The target was the CARD domain-containing protein from Phoxinus phoxinus.

Target sequence: MSSFEGQFVDRNRAALIQRVTSVMPIADELQNKGMINPETYAEIRAEKTNPQKMRKLFEALDAGGHRVKHDFYYALKNHELYLFKDLGGK

Starting nanobody, numbered sequentially along the chain: DVQLVESGGGLVQPGGSLRLSCAYSGSLTGRVIMDWYRQAPGKERELVAGILYRVGSDADSTNYADSVKGRFTISRDSAKNTVYLQMNSLKPEDTAVYYCNAWVVLRYGTDDYWGQGTQVTVSS

This is the structural model for those sequences.
Amino acid sequence: MSSFEGQFVDRNRAALIQRVTSVMPIADELQNKGMINPETYAEIRAEKTNPQKMRKLFEALDAGGHRVKHDFYYALKNHELYLFKDLGGK
Amino acid sequence: DVQLVESGGGLVQPGGSLRLSCAYSGSLTGRVIMDWYRQAPGKERELVAGILYRVGSDADSTNYADSVKGRFTISRDSAKNTVYLQMNSLKPEDTAVYYCNAWVVLRYGTDDYWGQGTQVTVSS
């Protein structure tokens, strides 16, 4: 069963890709929690633009399922509070 | 619970100024977004200005709709539990009911509070 956090992330995929700017702080938090591995972190860091970084991050979210999406949701709340609110986050 | 009360609305001529106040009762903690929205008759409610802060900090992050940038200023006075919207160079299209909104980040979730609104009418 998909959680409301995971549903939020999936529903807002396009907006998150285009609008998130604090990608590396979010990735730092996820790596610290063991939700993405060092190889994935390095791939995200290597991308040149925020949308490209977010597309790479979404590959990891899709592969990790609801647990990784859950933690991404709360990392987004920490680092992108205006965007989070605008997209209907709780 | 937090209650919000807007004041300072009224009738003003184009080019004039008004200062709206949003007084809140109760305790705010943590990270807070205080927004001003407006809604003209027959139109959708739109964001006008917002201020993001952490309670106890003097550092604020502000945001404005393009239509009001340079004319409106949002600010707060933590000692008075009040957020202000200074509106200068008012235009007839600024006519609306203005609403204060408090969005409070909790440990588990968020709280969302709305005031009743104050009418601003800009008439030539």

Nothing here was measured in a laboratory, and all structures and binding effects were computational predictions.

The first mutant, I33M/D35M/G50S, was predicted to bind the target worse than the starting design. It put methionines in place of a branched hydrophobe and an acid in CDR1, and added a small polar side chain in CDR2. Neither design settled into a reliable pose, so contacts could not explain the drop. The starting nanobody remained the working design.

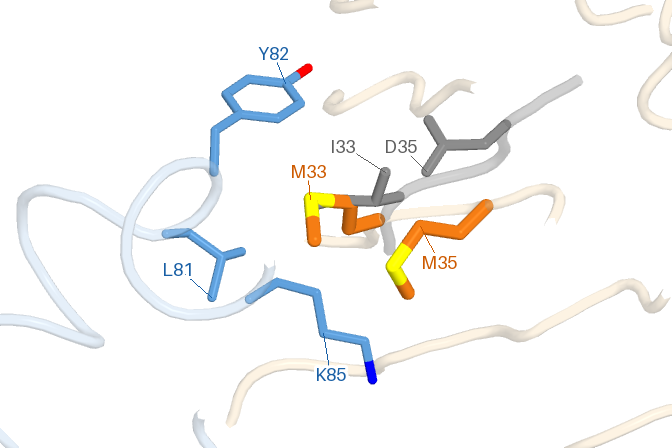
I33M and D35M with target Leu81, Tyr82 and Lys85; in the close-ups, old side chains are gray, new ones orange and target residues blue. The close-ups each come from a single predicted structure, whose polar contacts are dashed; a bond that most other predictions lack is treated as absent in the text.

With G50V in place, the binder plausibly bound worse, according to the prediction. Valine added a branched side chain where CDR2 had none. Both mutants that replaced Gly50 had now fallen behind, perhaps because the position had little room, but the poses were too uncertain to tell. We kept the glycine.

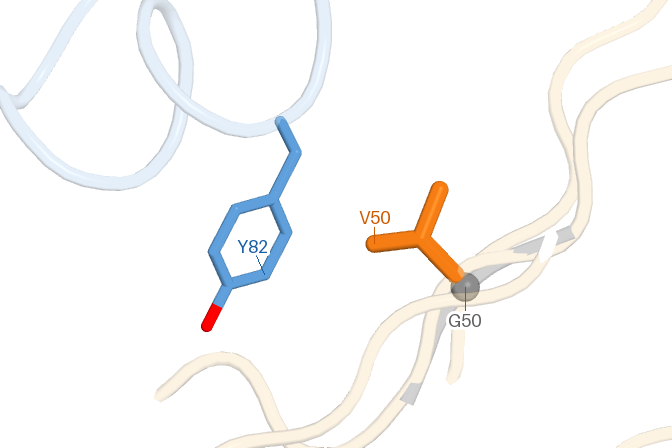
G50V with target Tyr82, the old binder superimposed on the new pose.

In terms of predicted binding, T110V made the binder superior to the working design. This CDR3 substitution exchanged a hydroxyl for a methyl group of similar size. A credible pose now emerged, with Val110 resting against the target's Lys90. Lysine has a long hydrocarbon stem beneath its charged tip, which may have suited the valine, although there was no trustworthy earlier pose for comparison. This mutant became the working design.

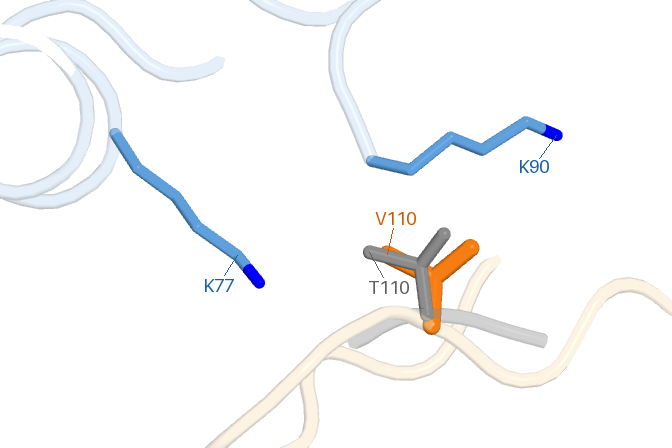
T110V with target Lys77 and Lys90.

When W103E was applied, the hold on the target was expected to weaken sharply. Trp103, in CDR3, had lain against the target's Leu81, Phe84 and Lys85, and with glutamate there the complex lost its defined pose. An acid might seem a natural partner for that lysine, but it offered little to the leucine and phenylalanine. This patch apparently needed a broad nonpolar surface, and the tryptophan stayed.

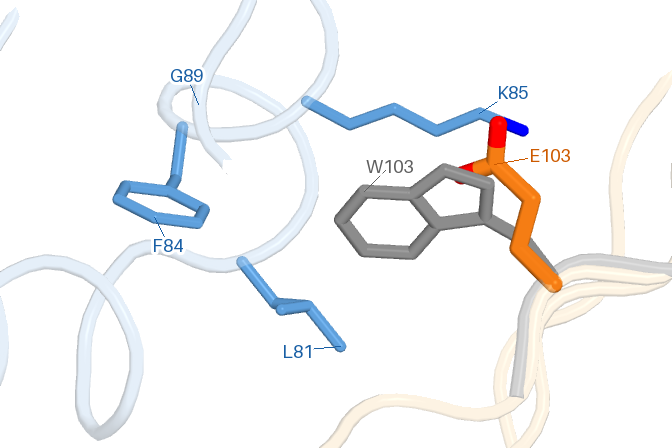
W103E with target Leu81, Phe84, Lys85 and Gly89, the mutant superimposed on the earlier pose.

R31W was predicted to make the nanobody bind far worse. Arg31, in CDR1, had hydrogen-bonded to the backbone of the target's Lys77 and Asn78. Arginine can reach backbone carbonyls with a flexible arm and several hydrogen-bond donors, an arrangement that a rigid indole ring probably could not reproduce. The mutant could not be placed on the target with confidence, and we retained Arg31.

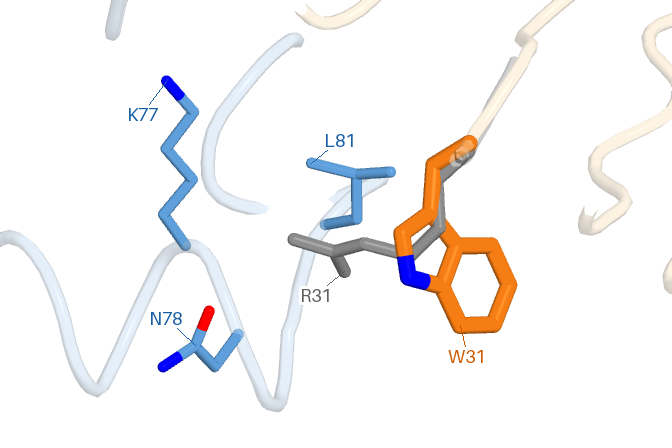
R31W with target Lys77, Asn78 and Leu81, the mutant overlaid on the earlier pose.

With I33K/G109D in place, modelled binding was much worse. The binder's Ile33 had nestled against the target's Leu81 and Tyr82, while Gly109 in CDR3 had used its backbone to hydrogen-bond to the target's Lys77 and to the backbone of Lys90. No dependable pose survived. Lysine may have brought an unwelcome charge to a nonpolar contact, or aspartate may have restricted the loop. This mutant could not separate the two effects, and it was dropped.

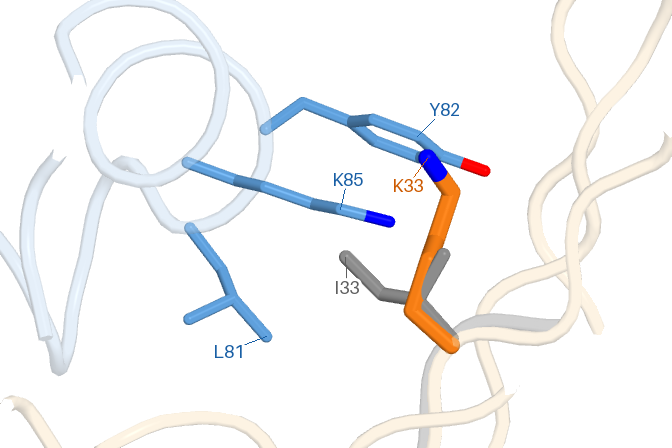
I33K with target Leu81, Tyr82 and Lys85, the mutant overlaid on the earlier pose.

As for predicted affinity, W103F put the binder ahead of the working design. The smaller ring kept its contact with the target's Lys85 but gave up Leu81 and Phe84. Elsewhere in the binder, Ile33 gained packing against that same lysine, and Leu106 lost a backbone hydrogen bond to the target's Lys77. These changes did not readily explain the gain, though they suggested that another aromatic ring could serve where glutamate had not. The working design now carried W103F/T110V.

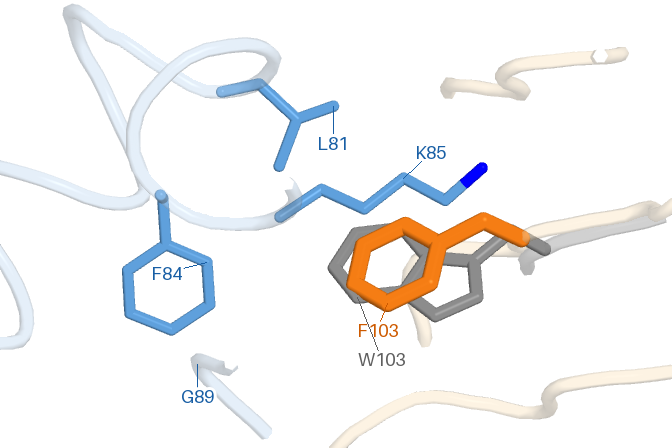
W103F with target Leu81, Phe84, Lys85 and Gly89.

When G109D was applied alone, the interaction was expected to persist about unchanged. Aspartate made the same backbone hydrogen bond to the target's Lys77 that glycine had, which made sense for a contact that needed no side chain. This tolerance pointed to I33K as the likelier cause of the earlier collapse, although the background now differed at position 103. The working design stayed as it was.

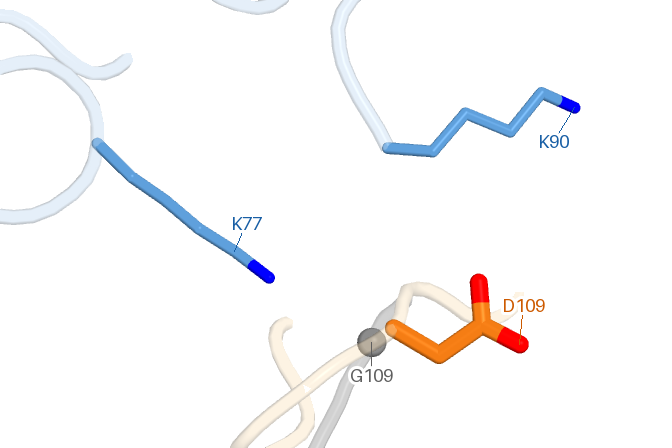
G109D with target Lys77 and Lys90.

I33L/I51L was computed to make the binder bind worse. Leu33 still touched the target's Leu81 and Tyr82 but no longer Lys85, and position 51 in CDR2 only grazed Tyr82 with either side chain. The surroundings shifted too. The binder's Tyr37 gained a hydrogen bond to Lys85, and its Leu47 met Tyr82 while its Leu52 lost that ring. Moving the branch points of these side chains seemed to reseat the interface less favorably, though neither substitution could be singled out. Both isoleucines stayed.

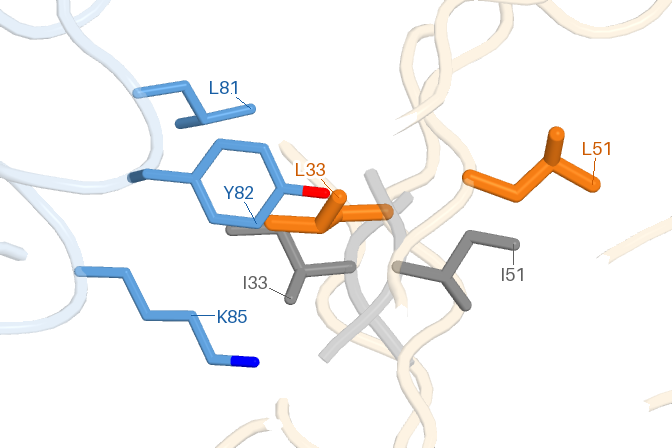
I33L and I51L with target Leu81, Tyr82 and Lys85.

With F103W/R107E/Y108Q in CDR3, the binder plausibly bound less well in the model. Tryptophan recovered the target's Leu81 and Phe84 alongside Lys85, whereas positions 107 and 108 had no lasting contact with the target before or after. The wider footprint thus came with a poorer result, which the contacts did not explain. We stayed with the working design.

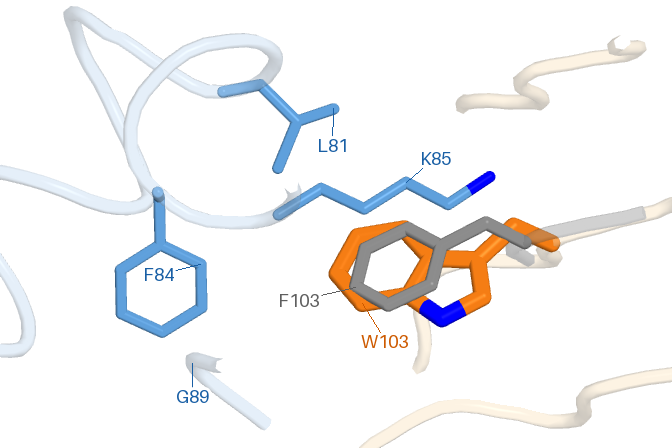
F103W with target Leu81, Phe84, Lys85 and Gly89.

In terms of predicted binding, L52F left the binder far inferior to the working design. Leu52, in CDR2, had leaned on the target's Tyr82, and with phenylalanine the pose became unreliable. Two aromatic rings can pack well together, but this site presumably lacked room for the larger, flatter side chain. Leucine was retained.

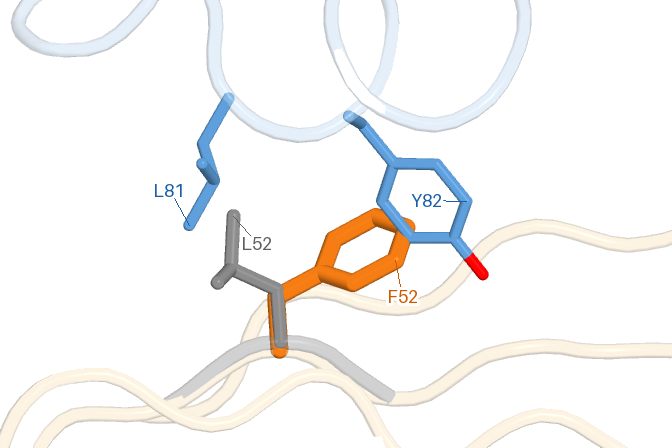
L52F with target Leu81 and Tyr82, the mutant superimposed on the earlier pose.

When T29S/F103W/Y108Q was applied, binding was expected to weaken. Neither threonine nor serine at CDR1 position 29 engaged the target consistently, nor did either residue at 108. Trp103 again spread over the target's Leu81, Phe84 and Lys85. Both mutants containing F103W/Y108Q had now lost ground, which suggested that the pair did not suit this version of the loop, for reasons the contacts left unclear. The working design was unchanged.

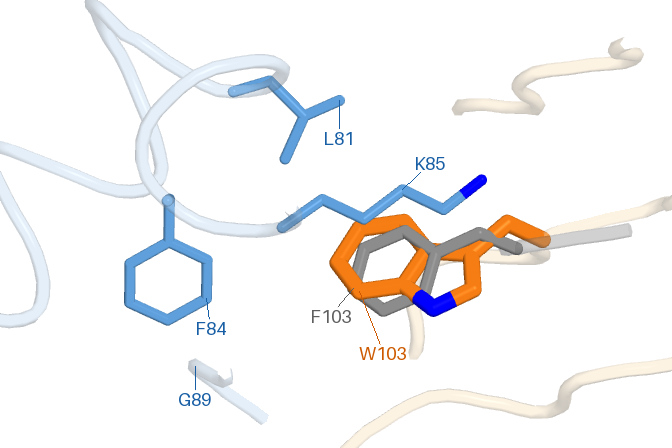
F103W with target Leu81, Phe84, Lys85 and Gly89.

Y108Q/G109D was predicted to make the nanobody bind better. Where Tyr108 had made no stable contact, Gln108 packed against the target's Tyr74, hydrogen-bonded to Lys77 and Asn78, and also engaged Lys77 through its own backbone. An amide can both donate and accept hydrogen bonds, which suited these polar partners. Position 109, meanwhile, let go of Lys77.

Recall that G109D alone had been neutral, and that Gln108 had found no partner while glycine followed it. The substitutions may therefore have cooperated, with aspartate reshaping the loop so that glutamine faced the target. Both joined W103F/T110V in the working design.

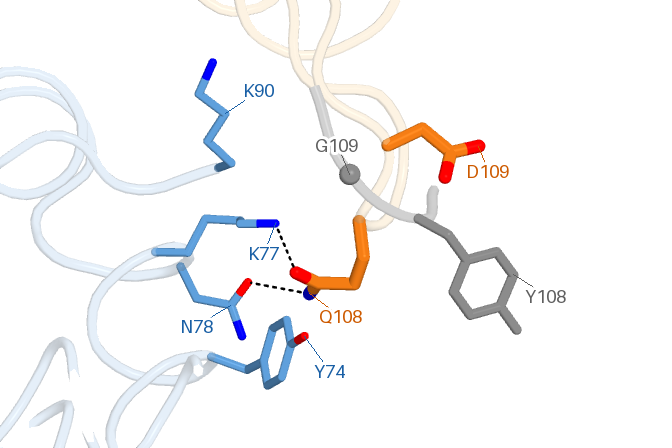
Y108Q and G109D with target Tyr74, Lys77, Asn78 and Lys90.

With N101W in place, the model indicated far poorer binding. Asn101, in CDR3, had hydrogen-bonded to the target's Lys85. Tryptophan removed the oxygen that could accept such a bond and added considerable bulk, and either change might explain why no convincing pose remained. We kept the asparagine.

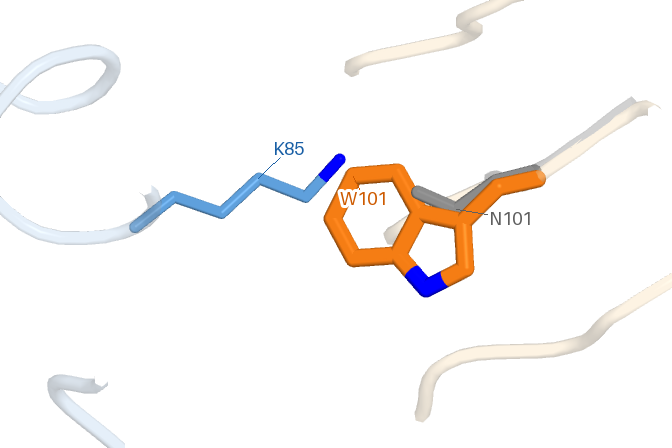
N101W with target Lys85, the mutant overlaid on the earlier pose.

For predicted affinity, R54E/F103W/Q108Y placed the binder behind the working design. Position 54 in CDR2 had no regular partner with either charge. Trp103 covered the target's Leu81, Phe84, Lys85 and Gly89, while Tyr108 kept the packing on Tyr74 but lost glutamine's hydrogen bonds.

The binder's Leu106 and Asp109 regained backbone bonds to the target's Lys77, but CDR1 loosened. Arg31 lost its bond to the Lys77 backbone, Ile33 its packing on Lys85, and Asp35 its bond to Tyr82. Those losses may have outweighed the gains, although no single substitution could be blamed. The mutant was set aside.

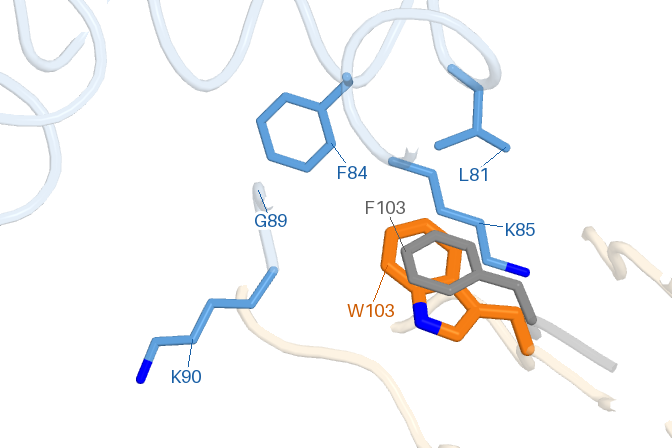
F103W with target Leu81, Phe84, Lys85, Gly89 and Lys90.

When R31G/I33L/D35R was applied, the interaction was expected to weaken drastically. These CDR1 positions had all been engaged. Arg31 had bonded to the target backbone at Lys77 and Asn78 and touched Leu81, and Ile33 had packed against Leu81, Tyr82 and Lys85. Asp35 had hydrogen-bonded to Tyr82 and formed a salt bridge with Lys85. The mutant had no reliable pose. Removing the arginine arm and putting a positive charge opposite the lysine were both likely liabilities, but their shares were unknown. The working design kept its CDR1.

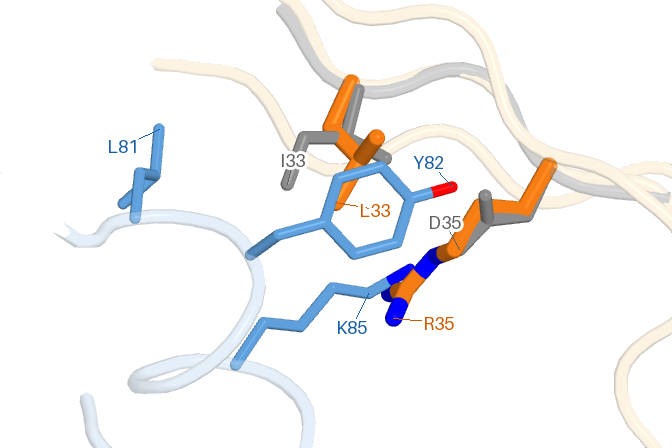
I33L and D35R with target Leu81, Tyr82 and Lys85, the mutant superimposed on the earlier pose.

F103W/R107E/V110T was predicted to make the binder bind better. Phe103 had touched only the target's Lys85, whereas Trp103 also reached Leu81, Phe84, Gly89 and Lys90. Position 110 gave up valine's packing on Lys90 for a threonine hydrogen bond to Lys77, and the binder's Gln108 lost its side-chain bond to that residue.

Glu107, like the arginine before it, had no persistent contact, though its negative charge may have suited this lysine-rich surface from a distance. Tryptophan had featured in several weaker mutants, so its value apparently depended on the rest of the loop. No substitution could take the credit alone, and all three were carried forward.

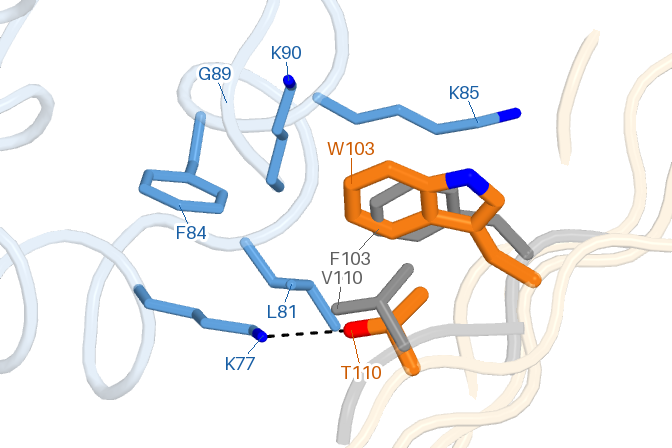
F103W and V110T with target Lys77, Leu81, Phe84, Lys85, Gly89 and Lys90.

That mutant was the best design overall, predicted to bind far better than the start, with moderate confidence in its interface. Because positions 103 and 110 had returned to their original residues, the net change was just R107E/Y108Q/G109D.

Final sequence: DVQLVESGGGLVQPGGSLRLSCAYSGSLTGRVIMDWYRQAPGKERELVAGILYRVGSDADSTNYADSVKGRFTISRDSAKNTVYLQMNSLKPEDTAVYYCNAWVVLEQDTDDYWGQGTQVTVSS

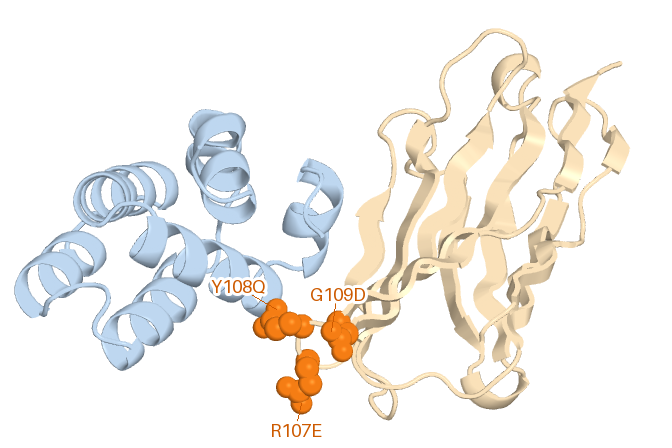
The whole final complex, with the target pale blue, the binder pale orange and the side chains that differ from the start as orange spheres.

So what did this target want? The predictions favored a binder that covered the helical surface around its Leu81, Tyr82, Phe84 and Lys85 with well-fitted nonpolar side chains. Those were isoleucine at binder position 33, leucine at 52 and an aromatic ring at 103, supported by Val105 on Leu81 and the framework's Asn63 on Tyr82. The choice between tryptophan and phenylalanine at 103, like that between threonine and valine at 110, appeared to depend on the surrounding loop.

Around that core, the predictions favored specific polar partners. The binder's Arg31 reached the target backbone at Lys77 and Asn78, its Asp35 paired with Tyr82 and Lys85, and its Asn101 also bonded to Lys85. Glutamine at 108, accompanied by aspartate at 109, engaged the target's Tyr74, Lys77 and Asn78, and Thr110 added a bond to Lys77.

They argued against bulky aromatics at 31, 52 and 101, an acid at 103 and valine at 50. Less certainly, because these came only in combinations, they also disfavored a positive charge at 33 or 35.